The binder covered a largely helical surface on a helix-turn-helix transcriptional regulator from Gammaproteobacteria. Leucines, a valine and phenylalanines gave this patch a greasy character, with lysines and a stretch of loop alongside. The binder was a nanobody, and its residues are numbered sequentially along the chain rather than by an antibody scheme.

Target sequence: MGKITQGEALRKLRVEVLGLKQDEYAKLVSVSRKTLSDVENNRGNYSADIINKIFKPFGLQTGLVPISKSLIASLFS

Starting nanobody: QVQLQESGGGLVQAGGSLRLSCAASGSLFSNNSMGWYRQAPGKEREFVATIVSDGEAYYADSVKGRFTISRDNAKNTVYLQMNSLKPEDTAVYYCAVVQQLGPSVTDFEPYWGQGTQVTVSS

The two are predicted to dock like this:
Amino acid sequence: MGKITQGEALRKLRVEVLGLKQDEYAKLVSVSRKTLSDVENNRGNYSADIINKIFKPFGLQTGLVPISKSLIASLFS
Amino acid sequence: QVQLQESGGGLVQAGGSLRLSCAASGSLFSNNSMGWYRQAPGKEREFVATIVSDGEAYYADSVKGRFTISRDNAKNTVYLQMNSLKPEDTAVYYCAVVQQLGPSVTDFEPYWGQGTQVTVSS
Repeated sequence: MGKITQGEALRKLRVEVLGLKQDEYAKLVSVSRKTLSDVENNRGNYSADIINKIFKPFGLQTGLVPISKSLIASLFS
Repeated sequence: QVQLQESGGGLVQAGGSLRLSCAASGSLFSNNSMGWYRQAPGKEREFVATIVSDGEAYYADSVKGRFTISRDNAKNTVYLQMNSLKPEDTAVYYCAVVQQLGPSVTDFEPYWGQGTQVTVSS
């Protein structure tokens, strides 16, 4: 998979894998259609819990990656 | 190489039942969700059901109450119990998995099976 935004990934999965409209997908994962649209269009900030809920039908979840190993090491040294 | 193997399709009369199986093989980073999709001749592929490794299941409205998805995590196998079958359920049924390739939800790869034919006669 090339570099895409989180919202582009969601739209790709919804349309290309499931073939569902936004309202159908929103119902499936129990969020409002506005929330789904905002996430797909990268509007606003959402907790990891909301993102993981939206991506759960695909078994996808957020994780942490280091931004800088030297910075992270100094914070915990 | 074949990573998903569907079985259990066939010909059945309306009102009958079938149970589909899909076995996943190979090493996958995350195999947390497996699902069933179907495609009738001349139509687009349609979502049927998915189940996450924790047992949570999601269904298309058209199959709720008639189909049940279940999973055996030890065998990496998913099942679709199809009851009260209708001629409209006639399709090739595909198993699919979305594999997470890293810690981001943007890093994934879908894998599709070869399909198994289900034919429901009226």

All the structures were computed, and the effect of each substitution was inferred from a predicted interface rather than measured.

## Candidate 1: CDR2 and CDR3

Together, Y58→H, P103→V and T106→I were predicted to impair binding severely. The histidine still lay against target L28 and P57, and the valine kept its backbone hydrogen bond to target G63. The isoleucine lost target I4, but such modest changes did not explain the large drop or single out a cause.

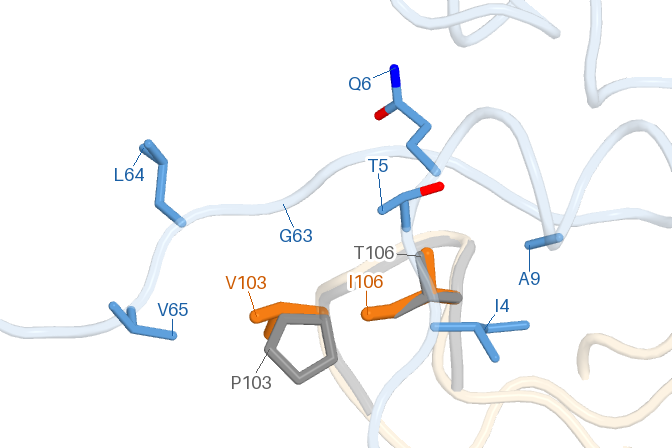
P103→V and T106→I near target I4, Q6, A9, G63 and V65, with old side chains gray, new ones orange and target residues blue. In every panel, a dashed line is a polar contact in that particular model; the discussion ignores those that don't recur across predictions.

## Candidate 2: position 58

With Y58→L alone, the modelled interface deteriorated sharply. The binder's tyrosine had spanned target L28 and P57, whereas leucine reached only P57. Being hydrophobic was apparently not enough, and the breadth of the ring probably mattered.

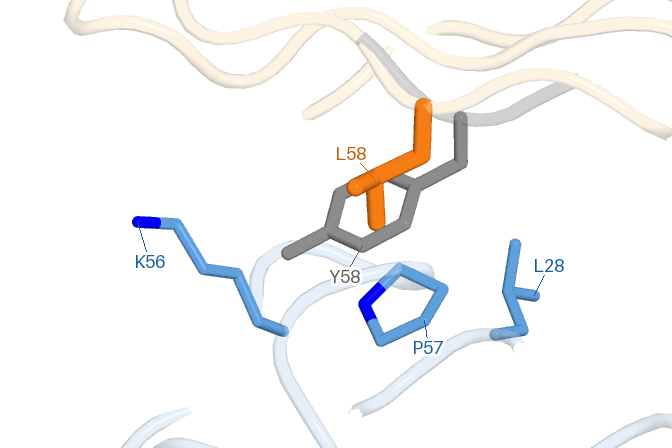
Y58→L beside target L28, K56 and P57.

## Candidate 3: CDR1 and CDR3

The combination of S33→G, Q100→R and E109→I was expected to reduce affinity. Glycine gave up the serine's hydrogen bond to the target P57 backbone, though its own backbone bonded to target F58. Arginine preserved the glutamine's contacts, and position 109 stayed off the target. Other CDR3 contacts disappeared too, leaving the cause unresolved.

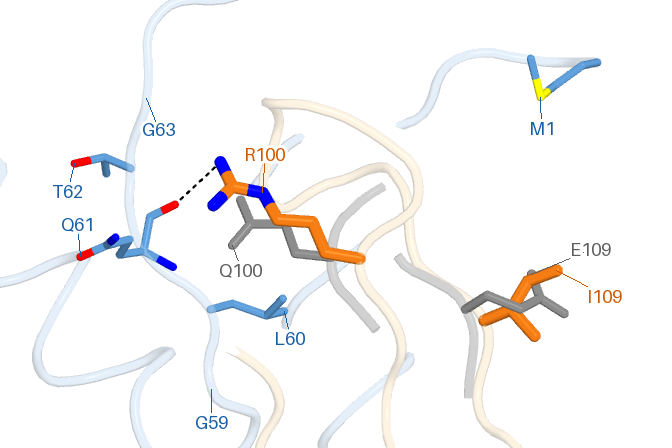
Q100→R and E109→I with target L60, Q61 and neighbouring residues.

## Candidate 4: position 100

Q100→S was predicted to be tolerated, but brought no gain and was not kept. The shorter side chain lost both target L60 and a hydrogen bond to the target Q61 backbone. Either these contributed little, or a new contact between binder P110 and target V17 compensated.

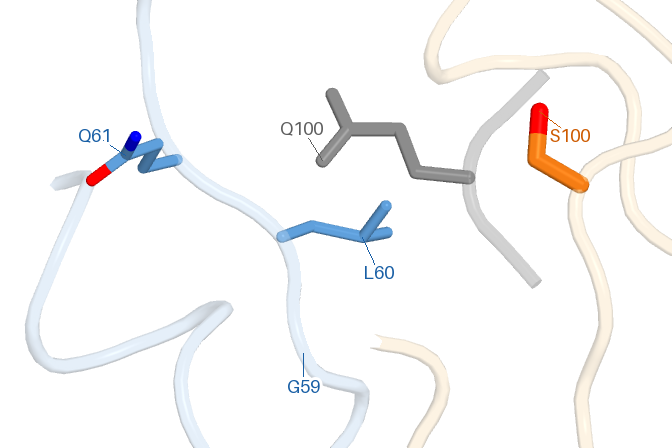
Q100→S near target G59, L60 and Q61.

## Candidate 5: position 54

The nanobody was predicted to bind more weakly with D54→E. This CDR2 aspartate had formed a salt bridge with target K56, and glutamate did not sustain it. The charge was identical, so the extra methylene probably misplaced the carboxylate.

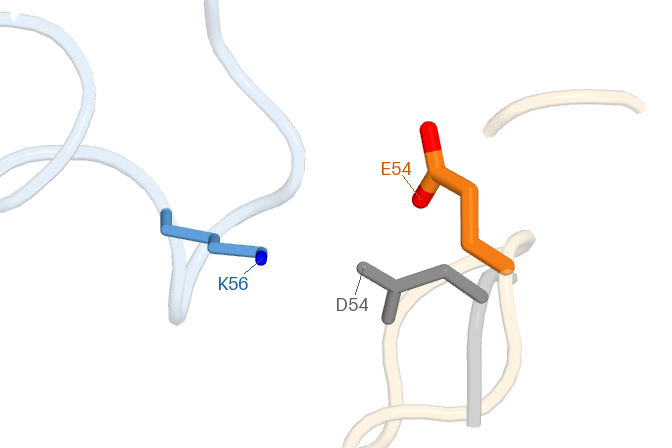
D54→E and target K56.

## Candidate 6: positions 50, 58 and 105

T50→H, Y58→N and V105→I were predicted to be highly damaging as a set. The model could no longer place the binder reliably, so the new contacts could not be read. Removing the ring at binder position 58 was one suspect, but no substitution was isolated.

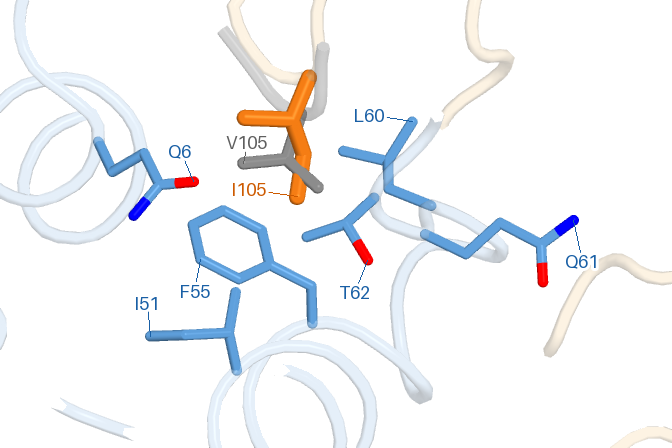
V105→I among target Q6, F55, L60, Q61 and T62.

## Candidate 7: position 32

N32→S improved the modelled interface and entered the parent sequence, the best design so far. The CDR1 asparagine had only grazed target G59, and serine brushed target F58 as well. Binder V52 also gained contact with G59, suggesting that the smaller residue let the loops settle closer.

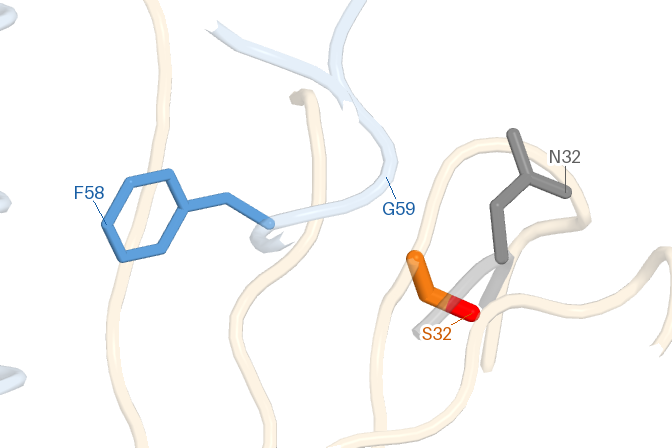
N32→S beside target F58 and G59.

## Candidate 8: position 105

On its own, V105→I was expected to enhance affinity, and it was carried forward. Like valine, this CDR3 isoleucine nestled among target Q6, F55, L60, Q61 and T62, and its extra carbon plausibly filled the space better. Binder N31 also picked up target Q61.

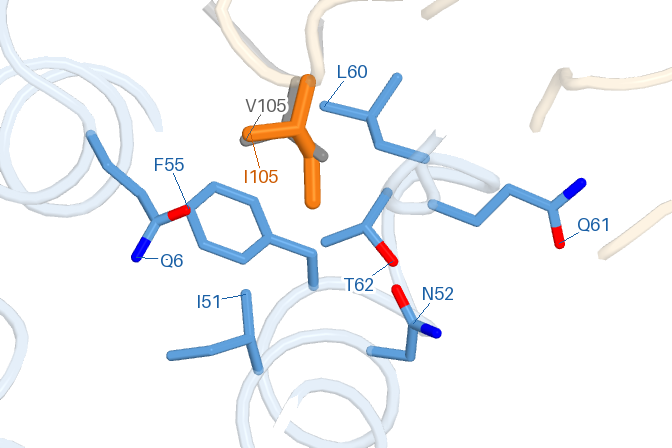
V105→I surrounded by target Q6, F55, L60, Q61 and T62.

## Candidate 9: position 108

F108→K was predicted to weaken binding greatly. The CDR3 phenylalanine had rested against target A9, L13 and L60, a nonpolar patch poorly suited to a charge. Lysine made no lasting contact, the binder shifted, and its S33 lost hydrogen bonds to the target backbone. The ring appeared to be an anchor.

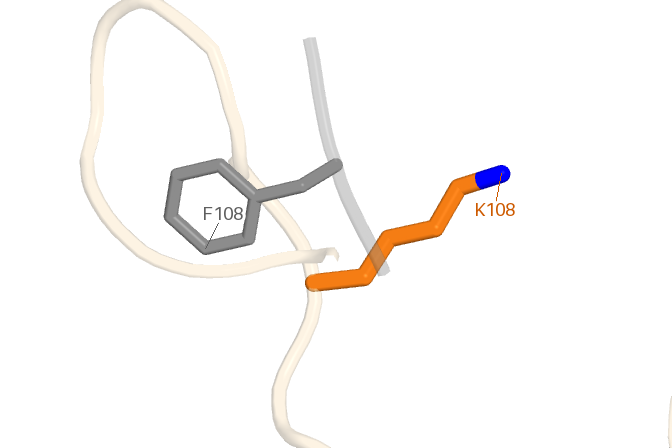
F108→K, with the old binder laid onto the new pose and no target residue close enough to draw.

## Candidate 10: position 58

Y58→F left the modelled interface about as good as before, and the parent sequence stayed unchanged. Phenylalanine retained the tyrosine's contacts with target L28, K56 and P57. Given the earlier leucine result, the six-membered ring seemed important and its hydroxyl dispensable.

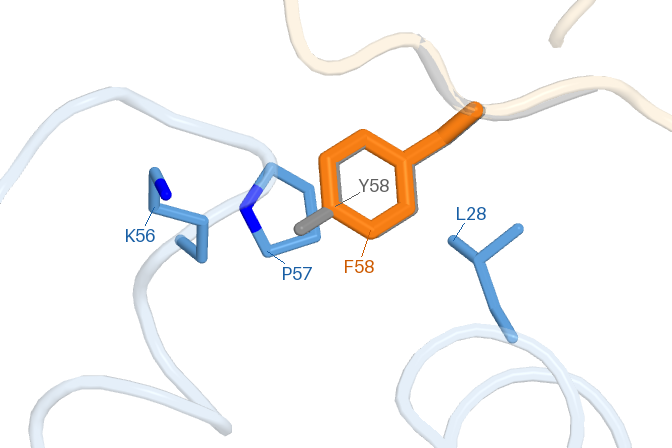
Y58→F against target L28, K56 and P57.

## Candidate 11: position 53

Binding was predicted to suffer with S53→W. The CDR2 serine had stood clear of the target, while tryptophan touched target G59 and hydrogen-bonded to its backbone. However, binder V52 lost G59 and binder N31 lost target Q61, so the bulky ring may have displaced its neighbours.

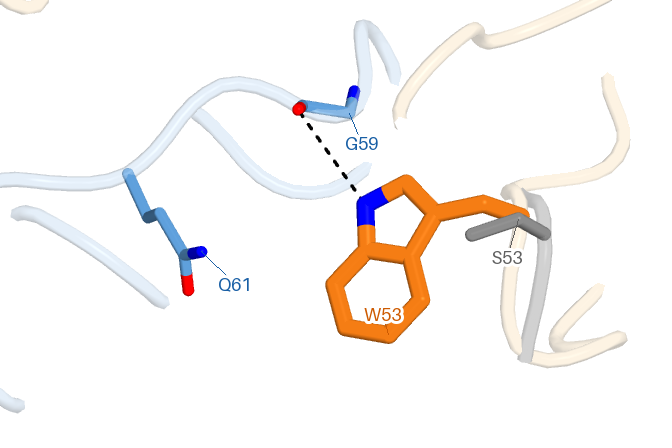
S53→W near target G59 and Q61.

## Candidate 12: position 99

The modelled interface deteriorated with Q99→I. This CDR3 glutamine had only skimmed target L60, and isoleucine had no consistent partner. So small a loss hardly explained the result, though a branched side chain might have altered the loop's shape.

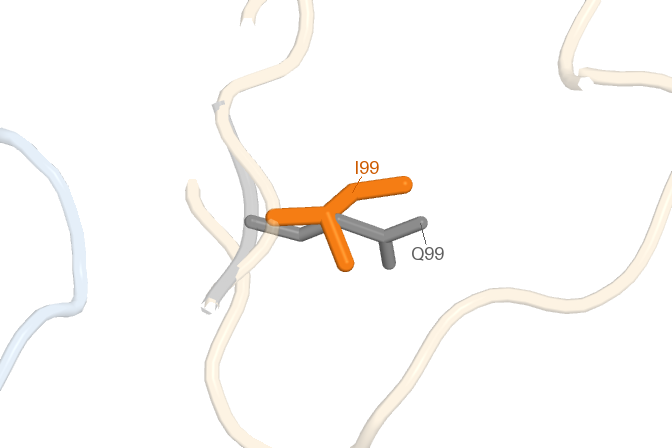
Q99→I, with no target residue close enough to draw.

## Candidate 13: positions 52, 58 and 99

Combining V52→A, Y58→F and Q99→I was predicted to impair binding. Alanine kept target K56 but lost P57 and G59, while the phenylalanine held the tyrosine's contacts and the isoleucine again missed the target. Since Q99→I had been unfavorable alone, the alanine's share was uncertain.

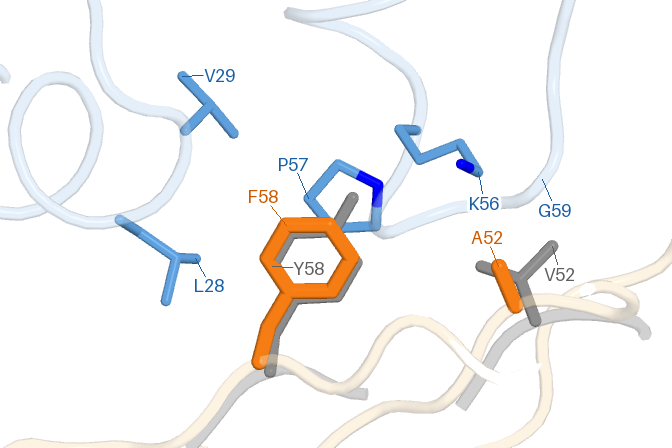
V52→A and Y58→F with target L28, K56, P57 and G59.

## Candidate 14: positions 58, 105 and 106

A candidate carrying Y58→F, I105→V and T106→V was predicted to bind more weakly. The ring's contacts persisted, but binder V105 lost target T62 and binder V106 lost target Q6. Undoing the earlier gain at position 105 was a likely contributor, although its effect could not be separated here.

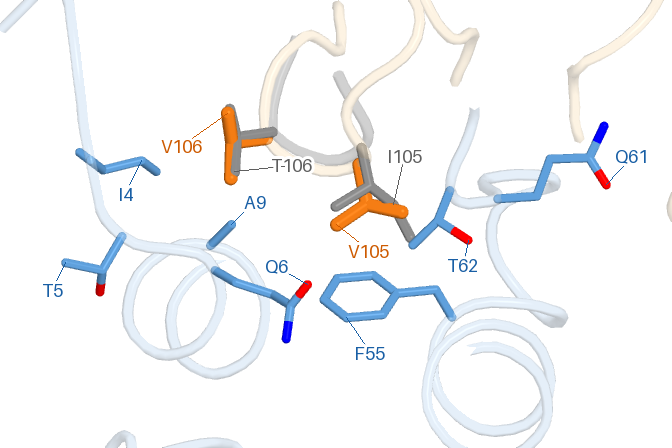
I105→V and T106→V near target Q6, A9, F55, Q61 and T62.

## Candidate 15: position 106

T106→R was expected to reduce affinity. Arginine kept the threonine's contacts with target Q6 and A9, added T5, and hydrogen-bonded to the target I4 backbone, while binder N31 lost target Q61. The added contacts did not help, perhaps because confining a long, charged side chain carried a cost.

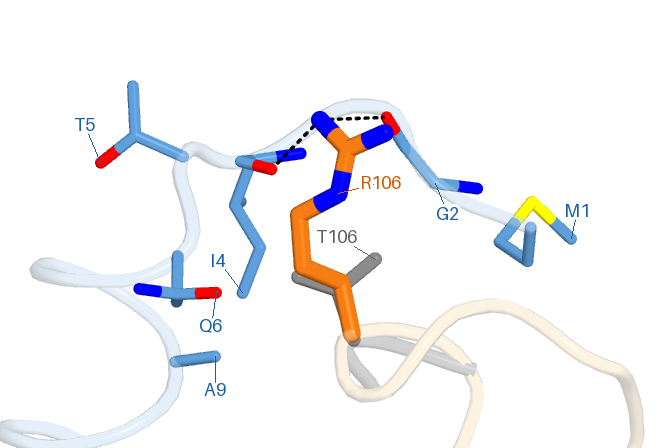
T106→R beside target I4, T5, Q6 and A9.

## Candidate 16: positions 29, 58 and 110

F29→N, Y58→F and P110→V were jointly predicted to be advantageous, and all entered the parent sequence. In CDR3, valine sat against target V17, which proline had only grazed. In CDR1, asparagine lightly touched target F76, where the old phenylalanine had made no regular contact. Y58→F preserved its contacts and had been neutral alone, pointing toward the other substitutions without distinguishing between them.

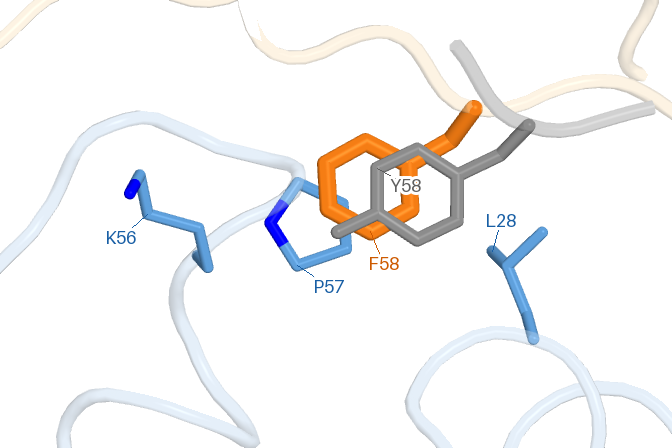
Y58→F alongside target L28, K56 and P57.

## Candidate 17: position 52

V52→L caused a steep deterioration in the modelled interface. Valine had fitted against target K56, P57 and G59, but leucine retained only K56. Binder S33 lost hydrogen bonds to the target backbone, and binder T50 lost target P57. Despite gains elsewhere, the longer side chain seemed to pry this region apart.

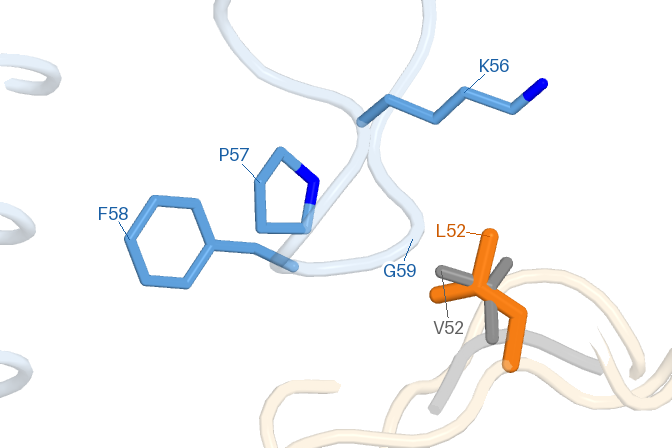
V52→L next to target K56, P57, F58 and G59.

## Candidate 18: position 105

I105→S was predicted to impair binding. Serine still touched target F55 and Q61 and gained a backbone hydrogen bond to the latter, but lost target Q6, L60 and T62. As with the comparison of valine and isoleucine, this suggested a site that rewarded nonpolar bulk.

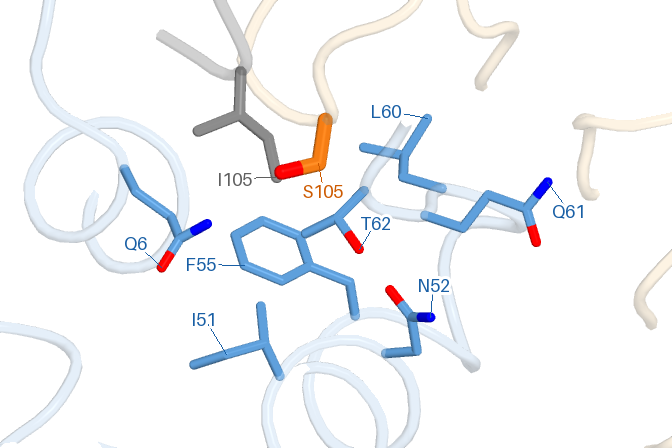
I105→S among target Q6, F55, L60, Q61 and T62.

## Candidate 19: position 33

With S33→N, the nanobody was predicted to bind far more weakly. Asparagine kept the hydrogen bond to the target P57 backbone but lost the serine's hydrogen bonding to target F58. Binder T50 and V52 both lost target P57, suggesting that the amide was too large for this close approach.

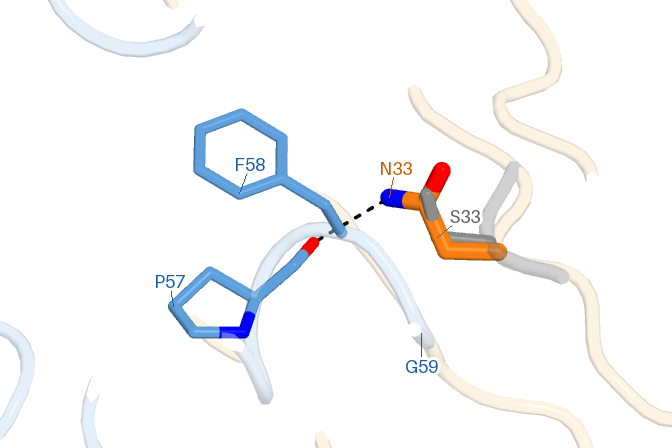
S33→N beside target P57, F58 and G59.

## The final design

Candidate 16 was the best overall, carrying F29→N, N32→S, Y58→F, V105→I and P110→V. Its interface was modelled with confidence, and it was predicted to bind far more tightly than the starting nanobody.

Final sequence: QVQLQESGGGLVQAGGSLRLSCAASGSLNSNSSMGWYRQAPGKEREFVATIVSDGEAFYADSVKGRFTISRDNAKNTVYLQMNSLKPEDTAVYYCAVVQQLGPSITDFEVYWGQGTQVTVSS

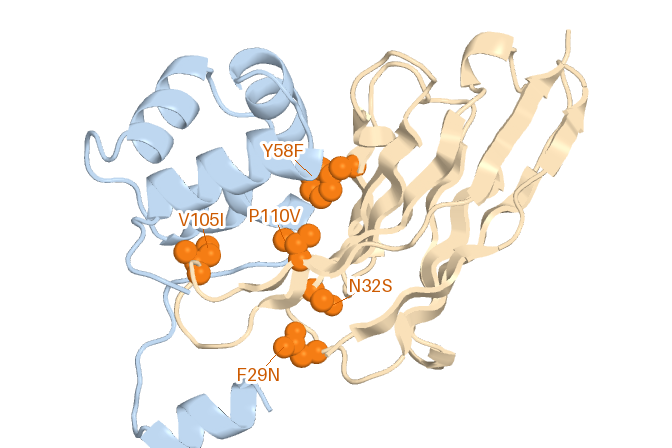
The whole final complex, with the target pale blue, the binder pale orange and side chains that differ from the start shown as orange spheres.

## What this target wants

The predictions favored nonpolar CDR3 anchors: isoleucine at binder position 105 against target F55 and L60, and phenylalanine at 108 against target A9, L13 and L60. Binder Y37, F47, V110 and W112 covered the patch formed by target V17, L18 and L28, although none was tested individually.

Around target K56 to G59, the predictions favored a precise fit. That meant a small hydrogen-bonding serine at binder position 33, serine at 32, a compact valine at 52, aspartate at 54 to pair with target K56, and tyrosine or phenylalanine at 58 to span target L28 and P57.

They disfavored enlarging binder positions 33, 52, 53 or 54, shrinking 105, putting isoleucine at 99, removing the ring at 58, and placing a positive charge at 106 or 108. Extra contacts alone were a poor guide, since several candidates gained hydrogen bonds and were still predicted to bind more weakly.